Design review of a minibinder against Pelotomaculum FlgN

Target, the flagellar protein FlgN (possibly one domain of it): MEQGVRDWLRQTVELTARKKDLLKEILQLTAAQTGLLEPGQVQDLLTLVKQRQKYVDDITVIDAELLQAEAKILDLCGITSWPSGKTVYNSEWQKIDDLRQDIQALLREAQSLDKSNRLAISKKCEELKISIKSLRDRKASLKAYHMTALQPDGYFIDQKK

Starting binder, 68 residues: MSEEEEDEEERKKERQIVVLAFLMVIQLASIALLEMKENGEDDEEEIKKIREEMKKAVKKFDKLLEEI

A model of the two together, with the target as the first chain:
């Protein structure tokens, strides 16, 4: 194996391992979201969402670097597609394949958590809408009482024609 | 509770709804984009559509948060 190919493979292992670690962090932040749905926790929830989005952005940068490294490896090896499954050439190829399988599993888990969290968040949004309507109805009723109470005693002067 | 306190409580709940809606939109789109890239799906038109929807949602939520 040419030394250039081995250097690109080692870089691919390192980048792929970092991507896996970032996905683990994303899972932890995603799992913590439903514990922050109380009214006094809105700022903490927003901070957590921004941190998760930063990790997503970091993965996007890593994916661009991986695409370049993988294209280089394919060109230098004279192959057109990344070997997968049971077709491996050395321990570095095997490590990359294992890491990519782990990443695929982590992404499926993140999608499942997002779906579950979305149900809890949607329920909370509905509760908030009902609470806001209650506050508005109470304000309207209170304003009507103030108008009625003022009219009979002090401001009831021009209903006669 | 005073009328000013009830008005502030209503605004806090409106702000919380906006943050929760933003969370639902941005999270779904972010993981979908990462999954498409990991699976080697090169549907550039669908990726572009998702990014445009995310941009629209972010602008809408930023405006709502400033008004609340």
């Amino acid at each position: 194996m040419e030394q250039g190919v081995r250097d690109w493979l080692r870089q691919t292992v390192e980048l792929t391992a970092r991507k896996k670690d970032l996905l683990k962090e994303i899972l932890q932040l995603t799992a913590a979201q439903t514990g922050l749905l109380e009214p006094g926790q809105v700022q903490d929830l927003l901070t957590l969402v921004k941190q998760r989005q930063k990790y997503v952005d970091d993965i996007t940068v890593i994916d661009a670097e991986l695409l370049q490294a993988e294209a280089k490896i394919l060109d230098l090896c004279g192959i057109t597609s990344w070997p997968s499954g049971k077709t491996v050439y050395n321990s570095e190829w095997q490590k990359i394949d294992d890491l990519r399988q782990d990443i695929q599993a982590l992404l499926r888990e993140a999608q499942s958590l997002d779906k579950s969290n979305r149900l809890a968040i949607s329920k909370k949004c509905e509760e908030l809408k009902i609470s806001i309507k209650s506050l508005r109805d109470r304000k309207a009723s209170l304003k009507a009482y103030h108008m009625t109470a003022l009219q009979p005693d002090g401001y009831f002067i021009d209903q006669k024609k | 509770m005073s009328e000013e306190e009830e008005d502030e409580e209503e605004r806090k709940k409106e702000r919380q709804i906006v943050v929760l809606a933003f969370l639902m939109v941005i999270q779904l789109a972010s993981i979908a984009l990462l999954e498409m890239k990991e699976n080697g799906e090169d549907d550039e038109e669908e990726i572009k559509k998702i990014r445009e929807e995310m941009k629209k949602a972010v602008k809408k939520f930023d405006k709502l948060l400033e008004e609340i």

The site was a largely helical surface of FlgN, along which the binder laid its first helix. That helix began by pairing acidic side chains with target R136, R138 and K139, passed over nonpolar residues including V42, L45, I121 and L128, and ended near target K19 and L107. All structures were computed, as was every verdict on binding; nothing was measured.

Substitutions refer to the binder, and each trial was compared with the parent sequence, the best design up to that point.

Trial 1. L65V probably left the binder holding the target more tightly. In the second helix, L65 had made no lasting contact, whereas valine packed against target V42, Q43 and L46. The shorter, branched side chain may have let this helix settle onto that mostly nonpolar patch. L65V was carried forward.

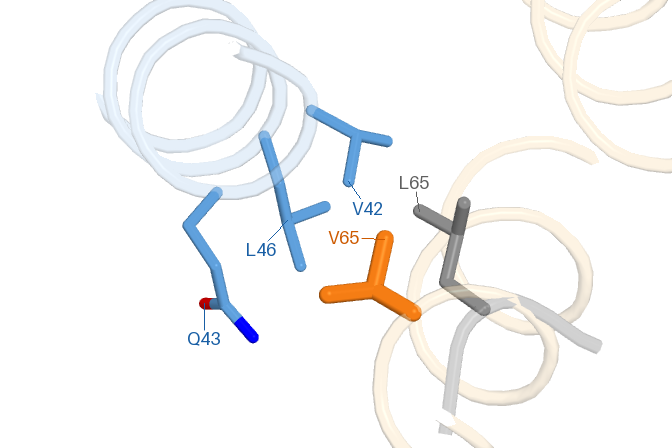
L65V near target V42, Q43 and L46, with the old binder overlaid on the new pose (old side chain gray, new orange, target residues blue). Here and below, any dashes link polar atoms that lie close in one sampled model; the description keeps to bonds found in a majority of the models.

Trial 2. With E38I, predicted binding was diminished. At the far end of the first helix, E38 had formed a salt bridge with target K19, hydrogen-bonded to Q104 and lain against I103 and L107. Isoleucine kept only L107, and apparently could not make up for the lost polar pairings. It was rejected.

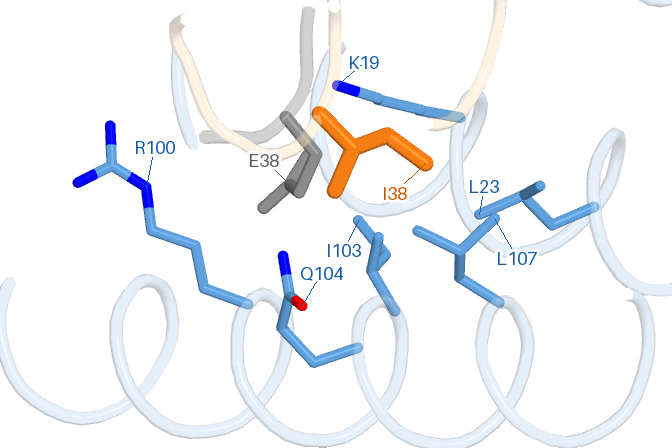
E38I among target K19, I103, Q104 and L107.

Trial 3. Per the model, K13S+E14Y impaired recognition of the target. In the first helix, K13 had stretched across target L128 and I132 and hydrogen-bonded to S131; serine reached only I132. Tyrosine gave up the salt bridge from E14 to target R136 and merely grazed I132. Either loss could have mattered, and the pair was dropped.

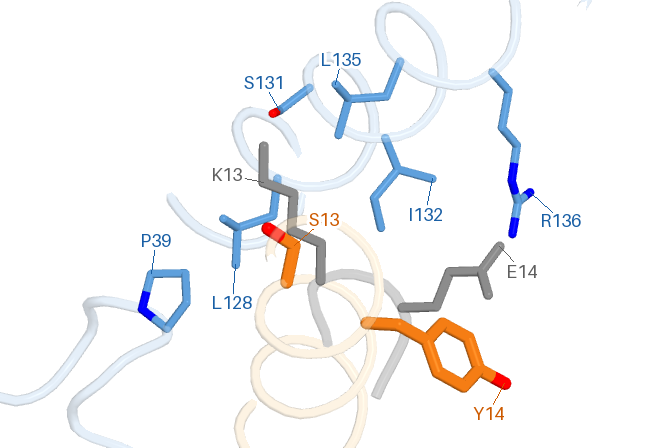
K13S+E14Y beside target L128, S131, I132 and R136.

Trial 4. The binder bearing F61D+V65Y was predicted to stick far worse than the parent sequence. F61 had covered target L45, L46 and V49, which aspartate all but abandoned. Tyrosine hydrogen-bonded to target Q43 but lost V42. A charge facing nonpolar side chains was a plausible cause, though the bulky tyrosine may have shared the blame. Neither was kept.

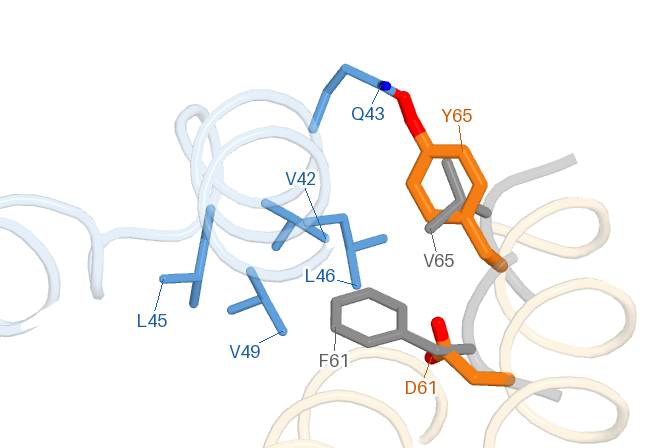
F61D+V65Y facing target V42, Q43, L45, L46 and V49.

Trial 5. The Q16E+L23F variant was expected to associate less readily than the parent sequence. Midway along the first helix, Q16 had hydrogen-bonded to the backbone of target L37 and rested on P39 and L128. Glutamate, lacking an amide donor, lost the bond and most of the packing. Phenylalanine kept target L45 but traded I121 for V49. The effects could not be separated, and both substitutions were discarded.

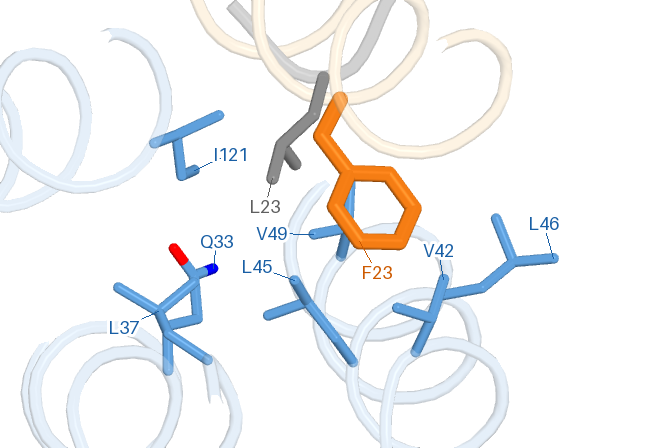
L23F near target L45, V49 and I121.

Trial 6. Q16T+F61M probably made the binder grip the target more tightly. Threonine stayed on target P39 and L128 without the backbone bond to L37, so that bond seemed dispensable. Methionine retained target L46 and V49 but released L45. Binder Q27 also gained a hydrogen bond to target R52 while losing one to D114. These contacts did not clearly explain the gain. Both substitutions joined the parent sequence.

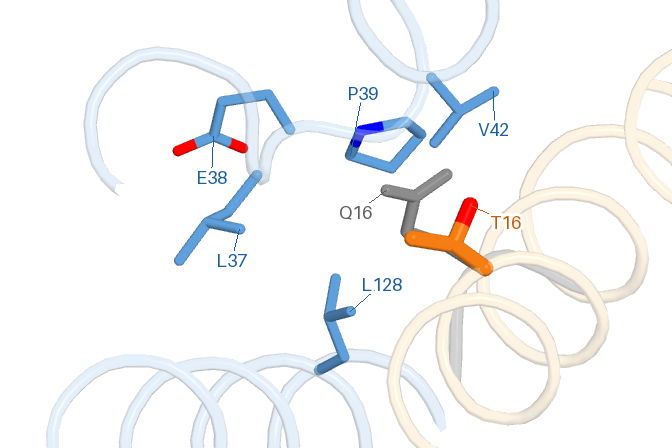
Q16T beside target L37, P39 and L128.

Trial 7. In the presence of E14S, modelled binding appeared unaffected. Serine lost the salt bridge to target R136 and most of the contact with I132. That bridge evidently added little, perhaps because binder E10 could also pair with R136. In hindsight, K13S became the likelier liability in trial 3, although tyrosine was never tested alone. E14 stayed.

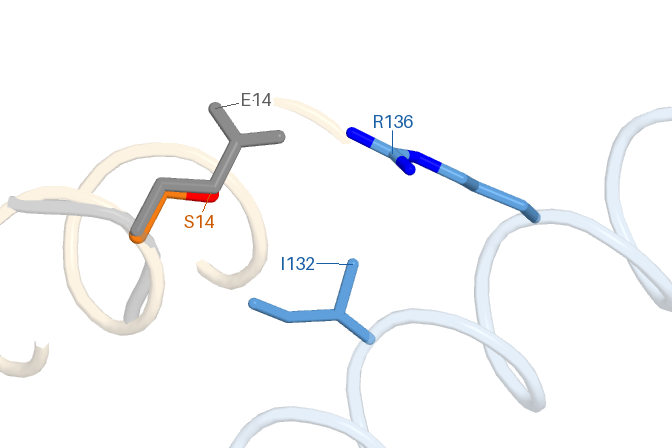
E14S near target I132 and R136.

Trial 8. Per the model, S30P+D62Y left recognition essentially intact. Proline exchanged the hydrogen bonds from S30 to target R52 and Q53 for packing on V56. Tyrosine kept the contact D62 had made with target L46 but lost its salt bridge to K50. Proline usually strains a helix, so this tolerance deserved caution. The parent sequence was retained.

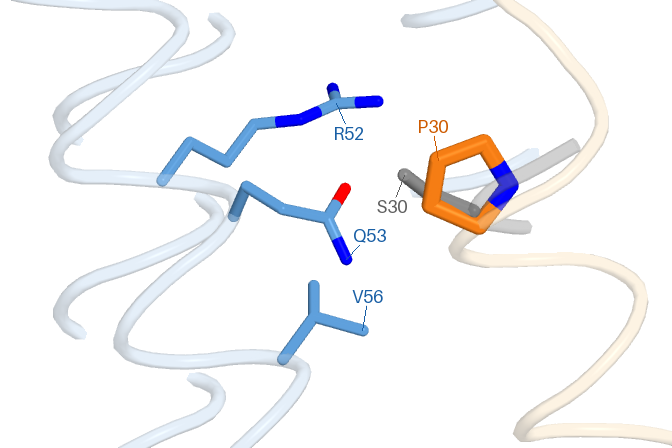
S30P beside target R52, Q53 and V56.

Trial 9. The M54N+V58S binder was predicted to stick worse than the parent sequence. Position 54 only brushed target Q53 before and after, while serine lost the packing of V58 against K50. Both substitutions made the second helix more polar, which may also have loosened the binder's own core. They were rejected.

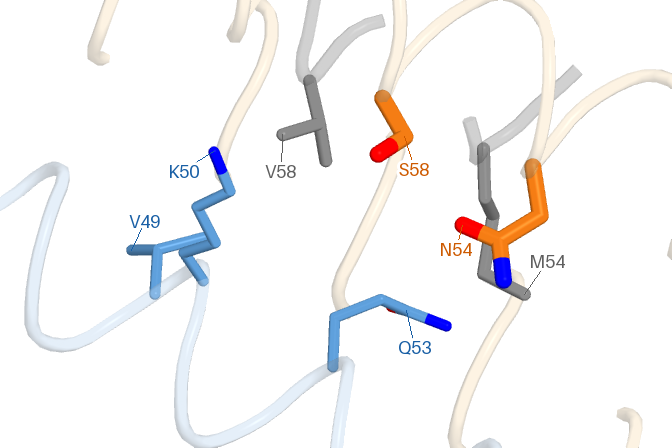
M54N+V58S near target V49, K50 and Q53.

Trial 10. The Q27E variant was computed to associate about as readily as the parent sequence. Q27 had hydrogen-bonded to target Q33 and R52. Glutamate kept Q33 and switched from R52 to N117, which brought it close to the like charge of target D114. Gains and losses may have cancelled in this polar pocket. Q27E was not adopted.

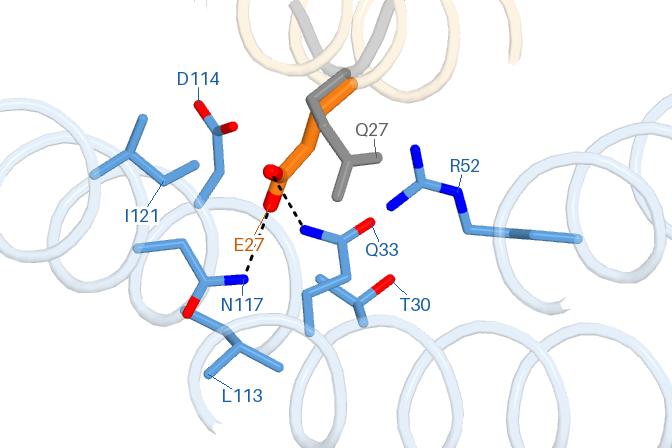
Q27E among target Q33, R52, D114 and N117.

Trial 11. E3W+M61L probably left the binder holding the target less tightly. Near the N terminus, where E3 had scarcely reached the target, tryptophan lay against K139 and L142. Leucine at 61 kept target L46 but lost V49. It may have lacked methionine's reach, though a cost from tryptophan could not be excluded. Both were dropped.

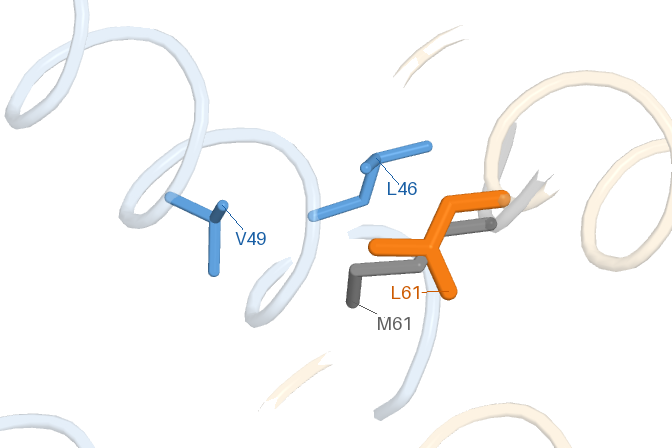
M61L facing target L46 and V49.

Trial 12. With E38T+D62W, predicted binding was greatly diminished. Threonine reduced the salt bridge with target K19 to a hydrogen bond and lost Q104. Tryptophan stayed on target L46 but gave up the bridge to K50. Since an aromatic at 62 had been tolerated in trial 8, and E38I had hurt by itself, losing E38 was the stronger suspect. The pair was discarded.

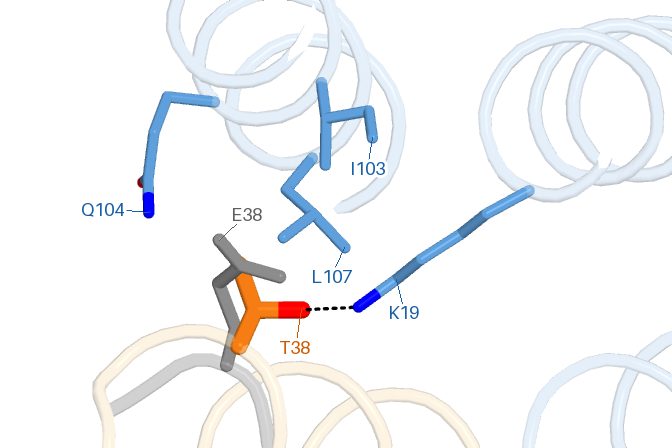
E38T beside target K19, Q104 and L107.

Trial 13. Per the model, L28F+E35L preserved recognition of the target. Like the leucine before it, F28 only skimmed target D114 and R118. Leucine at 35 replaced a hydrogen bond to target Q111 with packing on L107, plausibly an even exchange where polar and nonpolar surface met. The parent sequence stood.

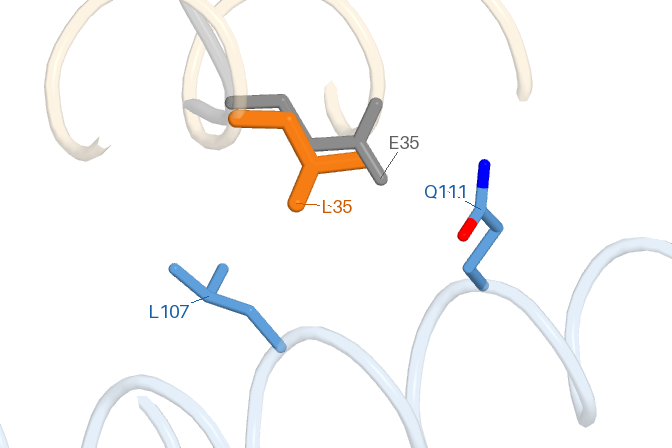
E35L near target L107 and Q111.

Trial 14. The binder bearing L23E+V65K was expected to stick about as well as the parent sequence. Glutamate left target L45 and I121 but found a salt bridge with R52 and a hydrogen bond with Q33, which probably offset the cost of introducing a charge. Lysine lost target V42 yet still packed against Q43 and L46, presumably through its aliphatic stem. Neither was carried forward.

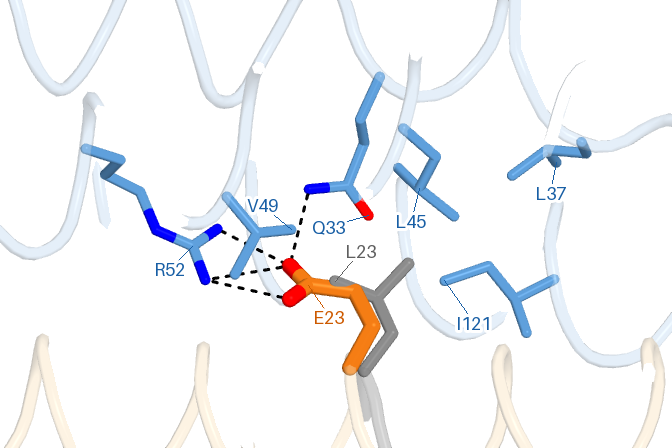
L23E among target Q33, L45, R52 and I121.

Trial 15. The L34I+V58I variant was predicted to associate as readily as the parent sequence. I34 kept target I59 and L107 but lost V56, while I58 kept K50 and added Q53. Both positions stayed aliphatic, which likely explained the tolerance. The parent sequence was unchanged.

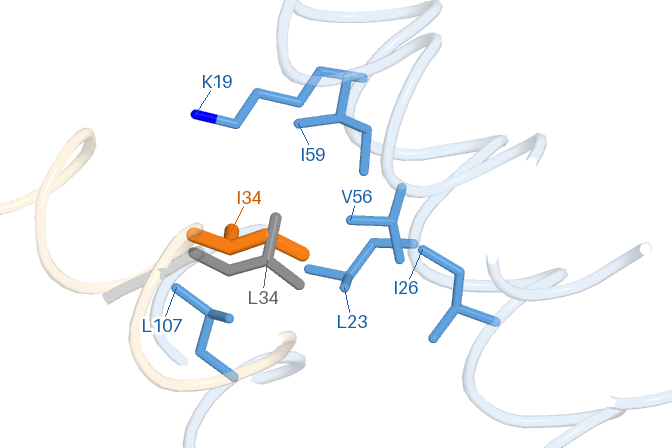
L34I near target V56, I59 and L107.

Trial 16. K37Y+I68Y probably left the binder attached just as tightly. Tyrosine at 37 kept the contact with target D63 and added a hydrogen bond to T60. At the C terminus, Y68 lay on target V42 as isoleucine had. These peripheral positions seemed to have room for rings without profiting from them, and the pair was not kept.

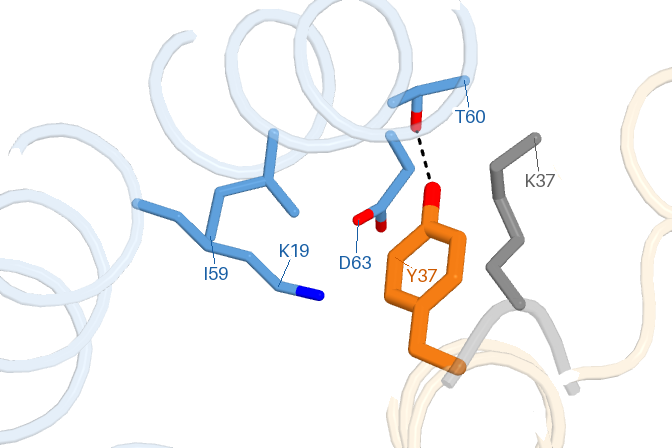
K37Y beside target T60 and D63.

Trial 17. In the presence of Q27T+L28K, modelled binding appeared enhanced. Threonine preserved the hydrogen bonds to target Q33 and R52 with a shorter, less flexible side chain, which may have been cheaper to hold in place. Lysine, like leucine, hardly reached target D114 and R118, but may have suited that exposed position better. Elsewhere, binder L20 picked up target L37, and M61 reached L45. Neither substitution could be credited alone; both were carried forward.

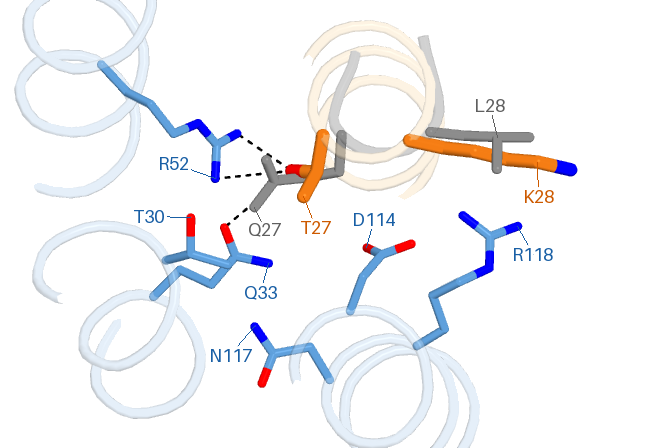
Q27T+L28K near target Q33, R52, D114 and R118.

The best design overall combined Q16T+Q27T+L28K+F61M+L65V. It was predicted to bind far better than the starting binder, with a confidently modelled interface.

Final binder: MSEEEEDEEERKKERTIVVLAFLMVITKASIALLEMKENGEDDEEEIKKIREEMKKAVKKMDKLVEEI

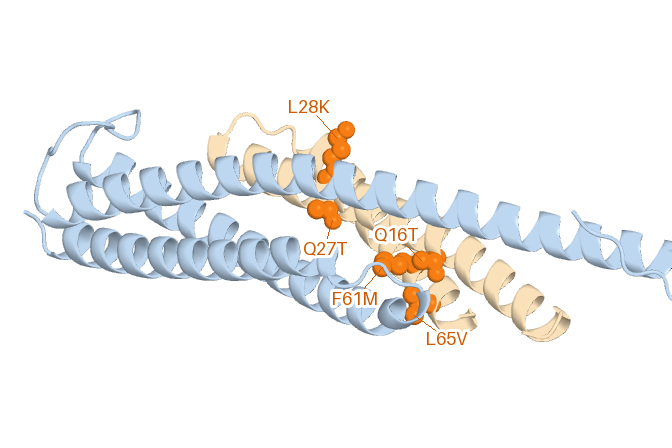
The whole final complex, with the target pale blue, the binder pale orange and the side chains that differ from the start as orange spheres.

The predictions favored a binder that engaged FlgN with both helices. Along the first, I17, L20, L23, M24, I31 and L34 supplied nonpolar packing, although most were never varied. The clearest polar requirement was glutamate at 38, paired with target K19. Small threonines suited position 16, against target P39 and L128, and position 27, bonded to target Q33 and R52, though each arrived with a second substitution. The long side chain of K13 also seemed worth keeping.

On the second helix, the model favored nonpolar cover for target V42, L45, L46 and V49: flexible methionine at 61 and compact valine at 65, with an aliphatic residue nearby at 58.

The changes to avoid were removing the charge at 38 and, on the weaker evidence of paired substitutions, acids at 16 or 61, leucine at 61, serine at 13 or 58, and rings at 23 or 65. Binder positions 14, 35, 37 and 68 looked permissive, and no trial that introduced an aromatic residue improved predicted binding.